Client: A glycine sits partway along a helix of my target, a YfcL family protein from Alteromonadaceae, leaving a spot with no side chain. How does my nanobody meet it?

Target: MLPPAAAPQSVVEKIAKIESALDDVVNHGSDDELFIASYLQGHFAVEARQLEMQENATITLLDEKMQESLQQAFANNELEGDDAARVSALWAKLMSESR

Starting nanobody: QVQLQESGGGLVQPGGSLRLSCAASGDVVEIHMAGWYRQAPGHQRELVAVKLNDRHALYTESVKGRFTISRDNARKMVYLQMNSLKPEDTAVYYCNAYAFVLEGGLVALREYWGQGTQVTVSS

This is the structural model for those sequences.
Amino acid sequence: MLPPAAAPQSVVEKIAKIESALDDVVNHGSDDELFIASYLQGHFAVEARQLEMQENATITLLDEKMQESLQQAFANNELEGDDAARVSALWAKLMSESR
Amino acid sequence: QVQLQESGGGLVQPGGSLRLSCAASGDVVEIHMAGWYRQAPGHQRELVAVKLNDRHALYTESVKGRFTISRDNARKMVYLQMNSLKPEDTAVYYCNAYAFVLEGGLVALREYWGQGTQVTVSS
């Protein structure tokens, strides 16, 4: 059982939209897109769950936390160069579509 | 402390089969995605297979139709069934997982690697 969200309802709704869009890519994308989307899904799940607990949450803060999470993962690893750029591009696309 | 431990490697003749297992231990909430990579001497590590979720898996072209990846999140296990083995499959095989884990009462996503298990296919 998940604790109730503290974040504004508009932020919770945007998070749900992004979750749905990621699920669509995972279910309907090419093999290459599936890996990228699944990788991004994991980072998003962590950041979204934490953000839902913050009364001051905004979509801008979500974007900032996601960029930090991805940049740290890229610096520590292991995604080949094209994959990191593709993860970042997918995130940017999702942010522009979920406004 | 989360750890991945591989088992099931060994020596096998061409055309044979092996089943690799990978056990995740520690404060693992759920394996998000997990896979197998391999490295032969003198080569870079390459993806063999990755299980992305309950429905989707990806394979490198040279193993399609011969290898099957699966996972059991209830037991925190990842498996690689390897059939019709060829000498070019000889490598150290590494388990890799991105898992949701508990750190100080918070869930975090972390990447883990096993220490590797040798698979040798020799005529």

Consultant: All structures and binding outcomes here are computed, not measured. Numbering runs sequentially along each chain, without an antibody scheme. That glycine is the target's G42, covered by the binder's H32 in CDR1 and F100 and L109 in CDR3. The binder's M33 and L52 rest against the target's F35 and S38.

Client: How would you describe the impact of L52S, Y98F and L109Q on binding?

Consultant: Negative, most likely. In the parent sequence, L52 in CDR2 touches the target's L34, F35 and S38, Y98 in CDR3 meets Y39, and L109 covers G42 and H43. The mutant cannot be placed reliably. Making both leucines polar may cost hydrophobic contact, but the mutations' effects are inseparable.

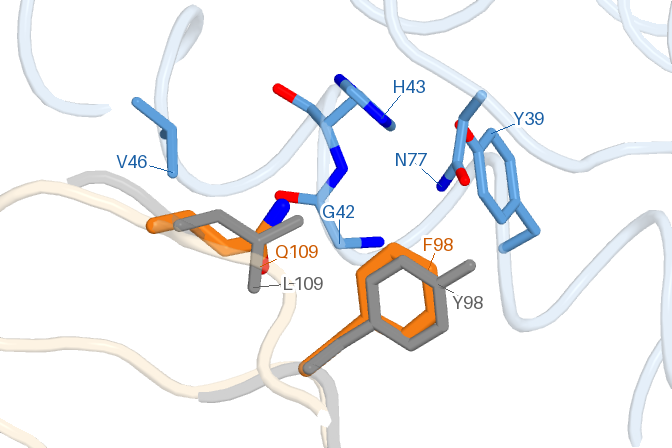
L109Q and Y98F overlaid on the parent's pose near target Y39, G42 and H43, with old side chains gray, new ones orange and target residues blue. The close-ups each come from a single predicted structure, whose polar contacts are dashed; the description keeps to bonds found in a majority of the models.

Client: Do L58V, F100L and V107I make it a weaker binder?

Consultant: Yes, weaker by prediction. The binder's L58 in CDR2 contacts the target's D31, F100 spans G42, A45 and V46, and V107 in CDR3 grazes V46 and Q50. The mutant's position is uncertain. All the replacements stay hydrophobic, so shape may matter.

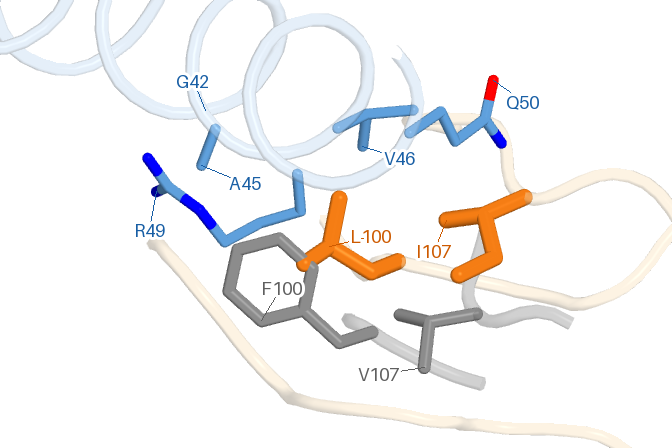
F100L and V107I beside target G42, A45, V46 and Q50.

Client: For Y98D, which way does binding move?

Consultant: Upward: predicted binding improves, and this becomes the parent sequence. The contacts don't explain it. Binder position 98 gives up the target's Y39 and puts a negative charge near the target's E78, while the binder's F100 loses A45.

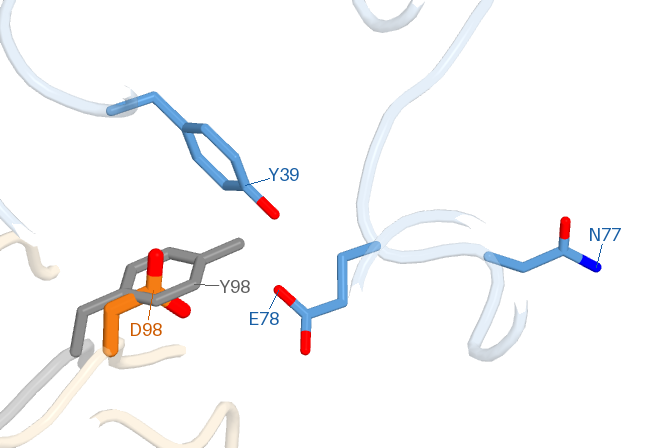
Y98D near target Y39, N77 and E78.

Client: Does L109R strengthen binding?

Consultant: No, predicted binding gets much weaker, with no dependable placement. Leucine lies over the target's G42 and H43. A glycine lets a nonpolar group approach the helix closely, and a long, charged arginine probably suits that spot poorly.

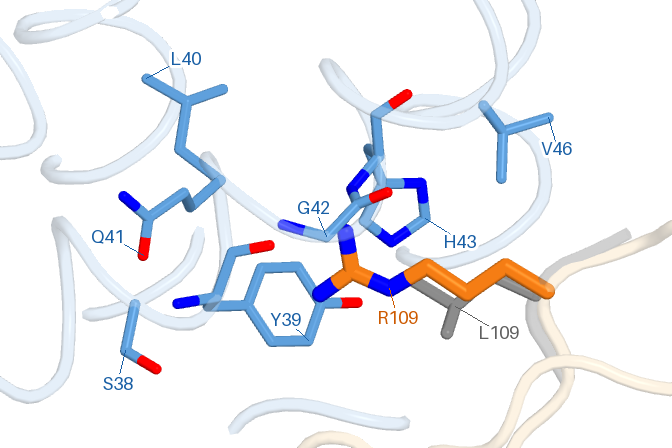
L109R overlaid on the parent's pose near target G42, H43 and V46.

Client: Up, down or flat for L58W with L109A?

Consultant: Far down in the prediction, and the binding arrangement is unresolved. Tryptophan adds bulk where leucine meets the target's D31, and alanine removes most of the side chain covering G42 and H43. Either could be responsible.

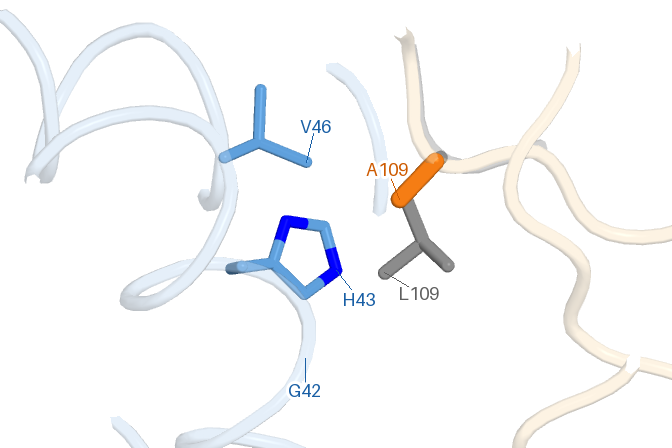
L109A overlaid on the parent's pose near target G42, H43 and V46.

Client: What is the impact of V107S?

Consultant: Strongly negative, most likely. In the current parent sequence, the binder's V107 hydrogen-bonds through its backbone to the target's Q50. Serine keeps that backbone, yet no clear complex emerges. Perhaps the branched valine helps hold CDR3 in shape.

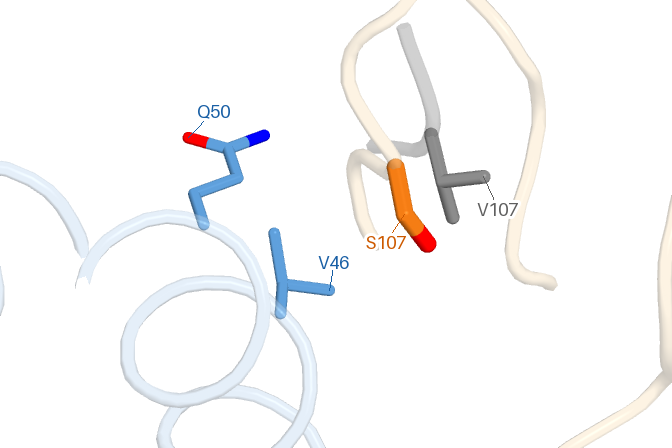
V107S overlaid on the parent's pose near target V46 and Q50.

Client: Do H32Q and L109Y weaken binding?

Consultant: Yes, it is predicted to be far weaker. The binder's H32 hydrogen-bonds to the target's backbone at S38 and G42, and L109 covers G42 and H43. The mutant has no trustworthy placement. Glutamine may miss those bonds, or tyrosine's hydroxyl may be awkward to bury.

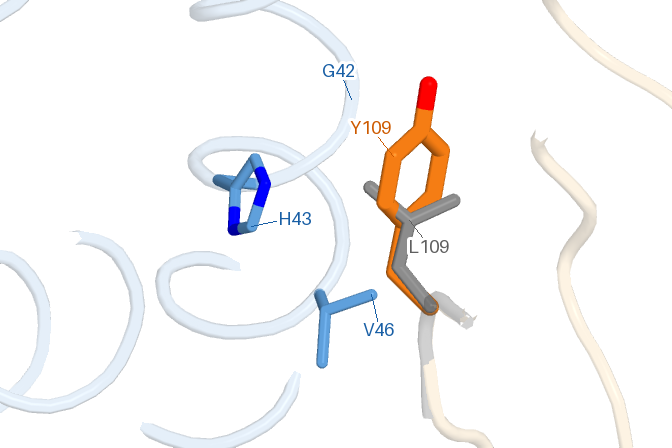
L109Y overlaid on the parent's pose near target G42, H43 and V46.

Client: Which direction for L106I, L109T and E111G?

Consultant: Downward: modelled binding deteriorates sharply, leaving the new contacts unknown. In the parent's CDR3, L106 makes no lasting target contact, L109 covers G42 and H43, and E111 touches the target's E78 despite their like charges. Threonine may offer too little nonpolar surface, or glycine may loosen the loop.

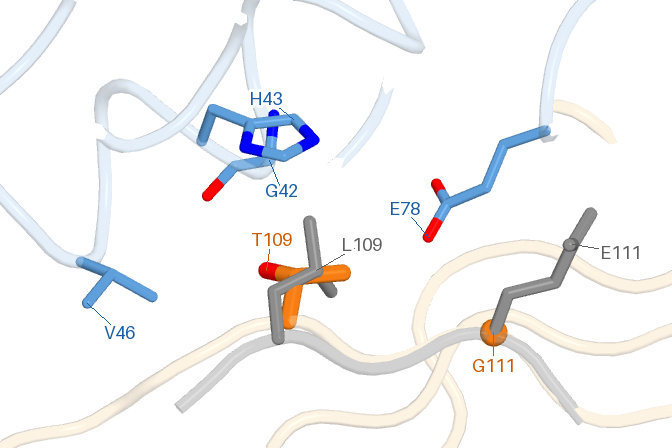
L109T and E111G overlaid on the parent's pose near target G42, H43 and E78.

Client: Do L109F and E111N strengthen binding?

Consultant: Yes, they are predicted to, and both join the parent sequence. Phenylalanine keeps the target's G42 and H43 covered, now with a flat ring, while asparagine still touches E78 without the repulsion. Either could supply the gain. The binder's H32 lets go of G42 and gains a hydrogen bond to S38, its framework V50 reaches F35, and its F100 regains A45.

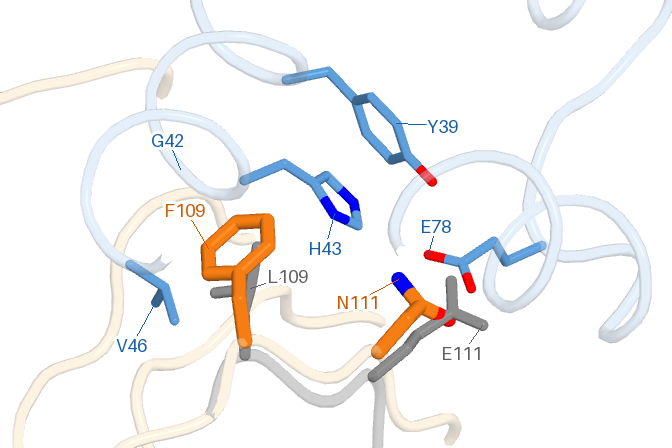
L109F and E111N beside target G42, H43 and E78.

Client: Up, down or flat for L58N?

Consultant: Up, as computed, so it is carried forward. Asparagine keeps leucine's contact with the target's D31 and adds a hydrogen bond to its backbone. The binder's framework R45 also forms a salt bridge with the target's E80. These polar links may outweigh the side-chain contacts lost by binder L52 with S38 and binder H56 with V26.

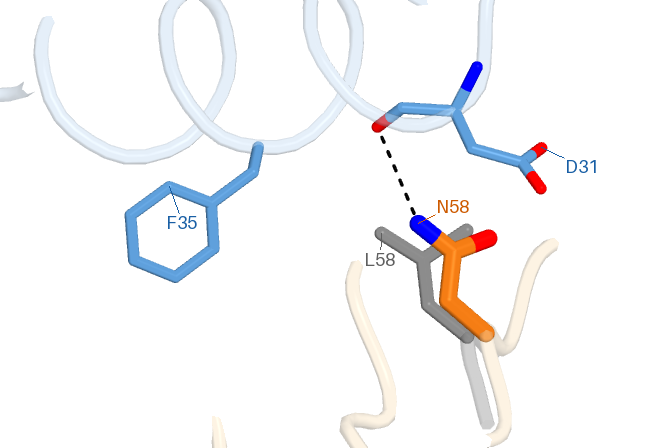
L58N near target D31 and F35.

Client: How would you describe the impact of L52E, N53D and F100Y?

Consultant: Very negative, most likely, with no reliable arrangement on the target. The binder's L52 rests against L34 and F35, N53 skims V26, and F100 covers G42, A45 and V46. Adding charges and a hydroxyl beside these nonpolar residues is plausibly costly, though no mutation can be singled out.

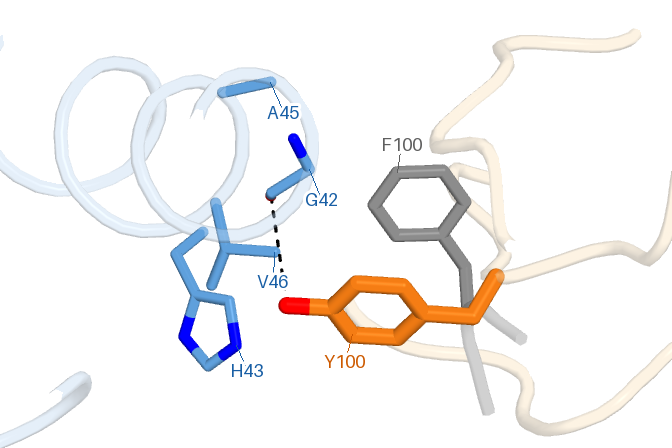
F100Y beside target G42, H43, A45 and V46.

Client: Does N58G make it a weaker binder?

Consultant: Yes, far weaker in the model. Glycine loses asparagine's contact and hydrogen bond with the target's D31. The salt bridge to E80 goes too, as do hydrogen bonds to S38 from the binder's H32 and L52. A side chain here may steady the wider interface.

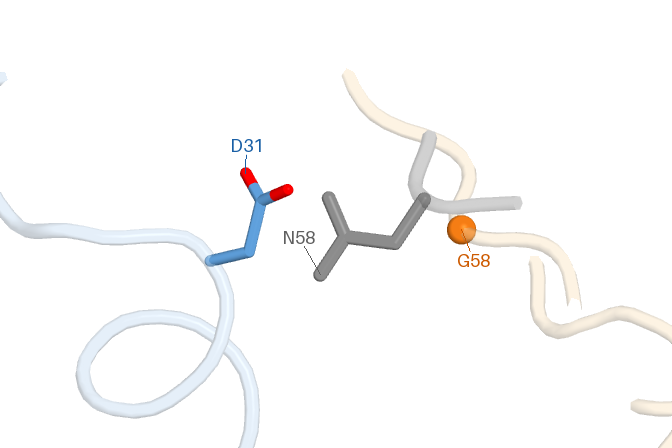
N58G beside target D31.

Client: Which way does binding move with D98Y?

Consultant: Upward: predicted binding improves, and tyrosine returns to the parent sequence. It removes the charge near the target's E78, hydrogen-bonds to that residue's backbone and recovers contact with Y39. The opposite swap was favored earlier, so the preference apparently depends on the binder's other residues, since changed at 58, 109 and 111.

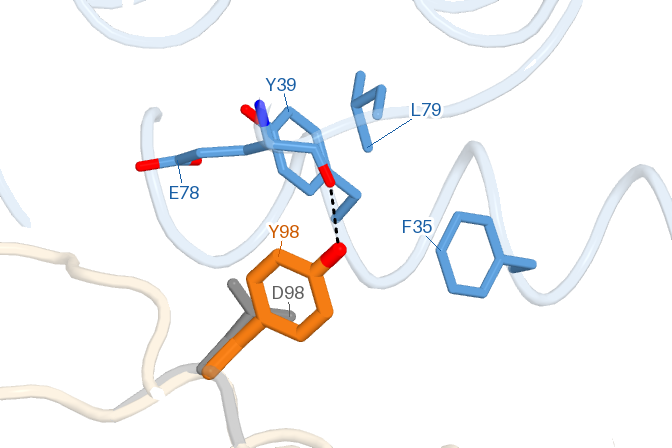
D98Y near target F35, Y39 and E78.

Client: Do L52I, N58L and Y98F strengthen binding?

Consultant: Yes, according to the prediction, and all are kept. I52 retains leucine's contacts with the target's L34 and F35 and its backbone hydrogen bond to S38. L58 touches D31, as does the asparagine, which in this parent no longer shows its hydrogen bond. F98 gives up the bond to E78 but nestles against F35, Y39 and E78. That broader aromatic contact may help, though the gain belongs to the set.

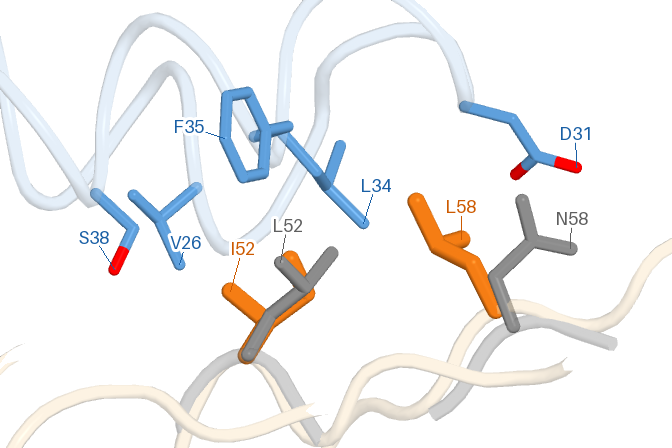
L52I and N58L near target D31, L34, F35 and S38.

Client: Up, down or flat for F98I?

Consultant: Down, by prediction. Isoleucine keeps the target's Y39 but loses F35 and E78, probably lacking the ring's reach. The binder's F109 gains Y39 and its N111 bonds to the E78 backbone, apparently without making up the difference.

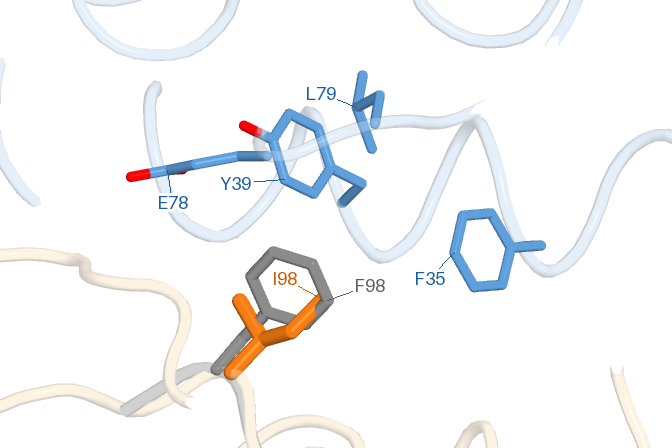
F98I near target F35, Y39 and E78.

Client: What is the impact of H32R with A108S?

Consultant: Strongly negative, most likely. Histidine hydrogen-bonds to the target's S38, backbone included, whereas the longer arginine bonds to Q41 instead. Binder position 108 in CDR3 just brushes V46 either way. Losing the S38 bonds is the likelier cause, though it isn't isolated.

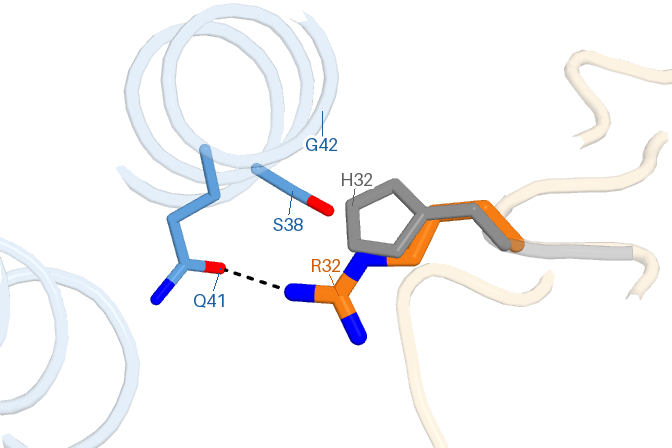
H32R near target S38, Q41 and G42.

Client: Does N53Y weaken binding?

Consultant: Yes, weaker binding is expected, and the contacts don't say why. The binder's asparagine only skims the target's V26, while tyrosine rests against it and hydrogen-bonds to Q41. Added contacts alone do not guarantee a better design.

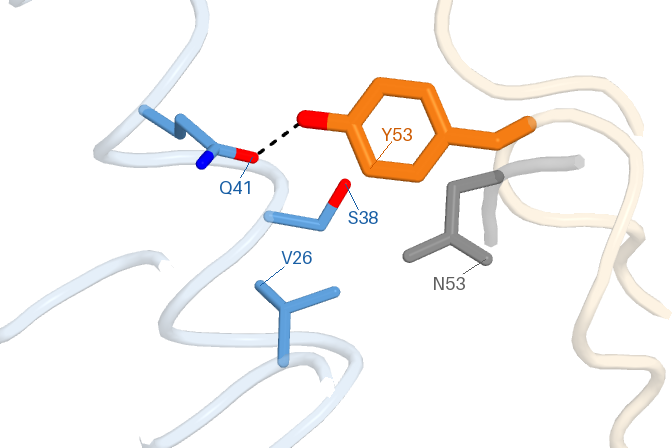
N53Y near target V26, S38 and Q41.

Client: Which design comes out best overall?

Consultant: The one carrying L52I, Y98F, L109F and E111N, with leucine back at 58. It is predicted to bind far better than the start, with a confidently modelled interface.

Final nanobody: QVQLQESGGGLVQPGGSLRLSCAASGDVVEIHMAGWYRQAPGHQRELVAVKINDRHALYTESVKGRFTISRDNARKMVYLQMNSLKPEDTAVYYCNAFAFVLEGGLVAFRNYWGQGTQVTVSS

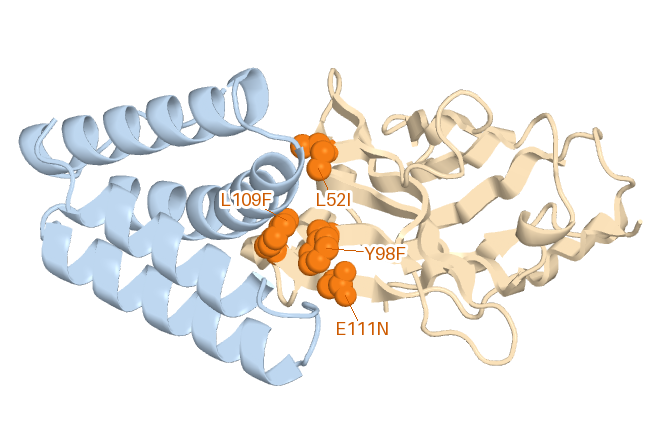
The final complex, with the target pale blue, the binder pale orange and side chains that differ from the start as orange spheres.

Client: What does this target want from a binder?

Consultant: The predictions favor nonpolar cover along its helical face. That means phenylalanines at binder positions 100 and 109 around the target's G42, and M33 and a branched hydrophobic residue at 52 against F35. In the final setting, they favor an aromatic ring at 98 reaching F35, Y39 and E78. They also favor keeping histidine at 32 for hydrogen bonds to S38, leucine or asparagine at 58 against D31, and valine at 107. Neutral asparagine at 111 suits the acidic E78, though its benefit is seen only together with F109.

They disfavor arginine at 109, glycine at 58, serine at 107, isoleucine at 98 and tyrosine at 53. Other polar or small residues at 109, and polar ones at 52, also look best avoided, although that evidence comes only from combined mutations.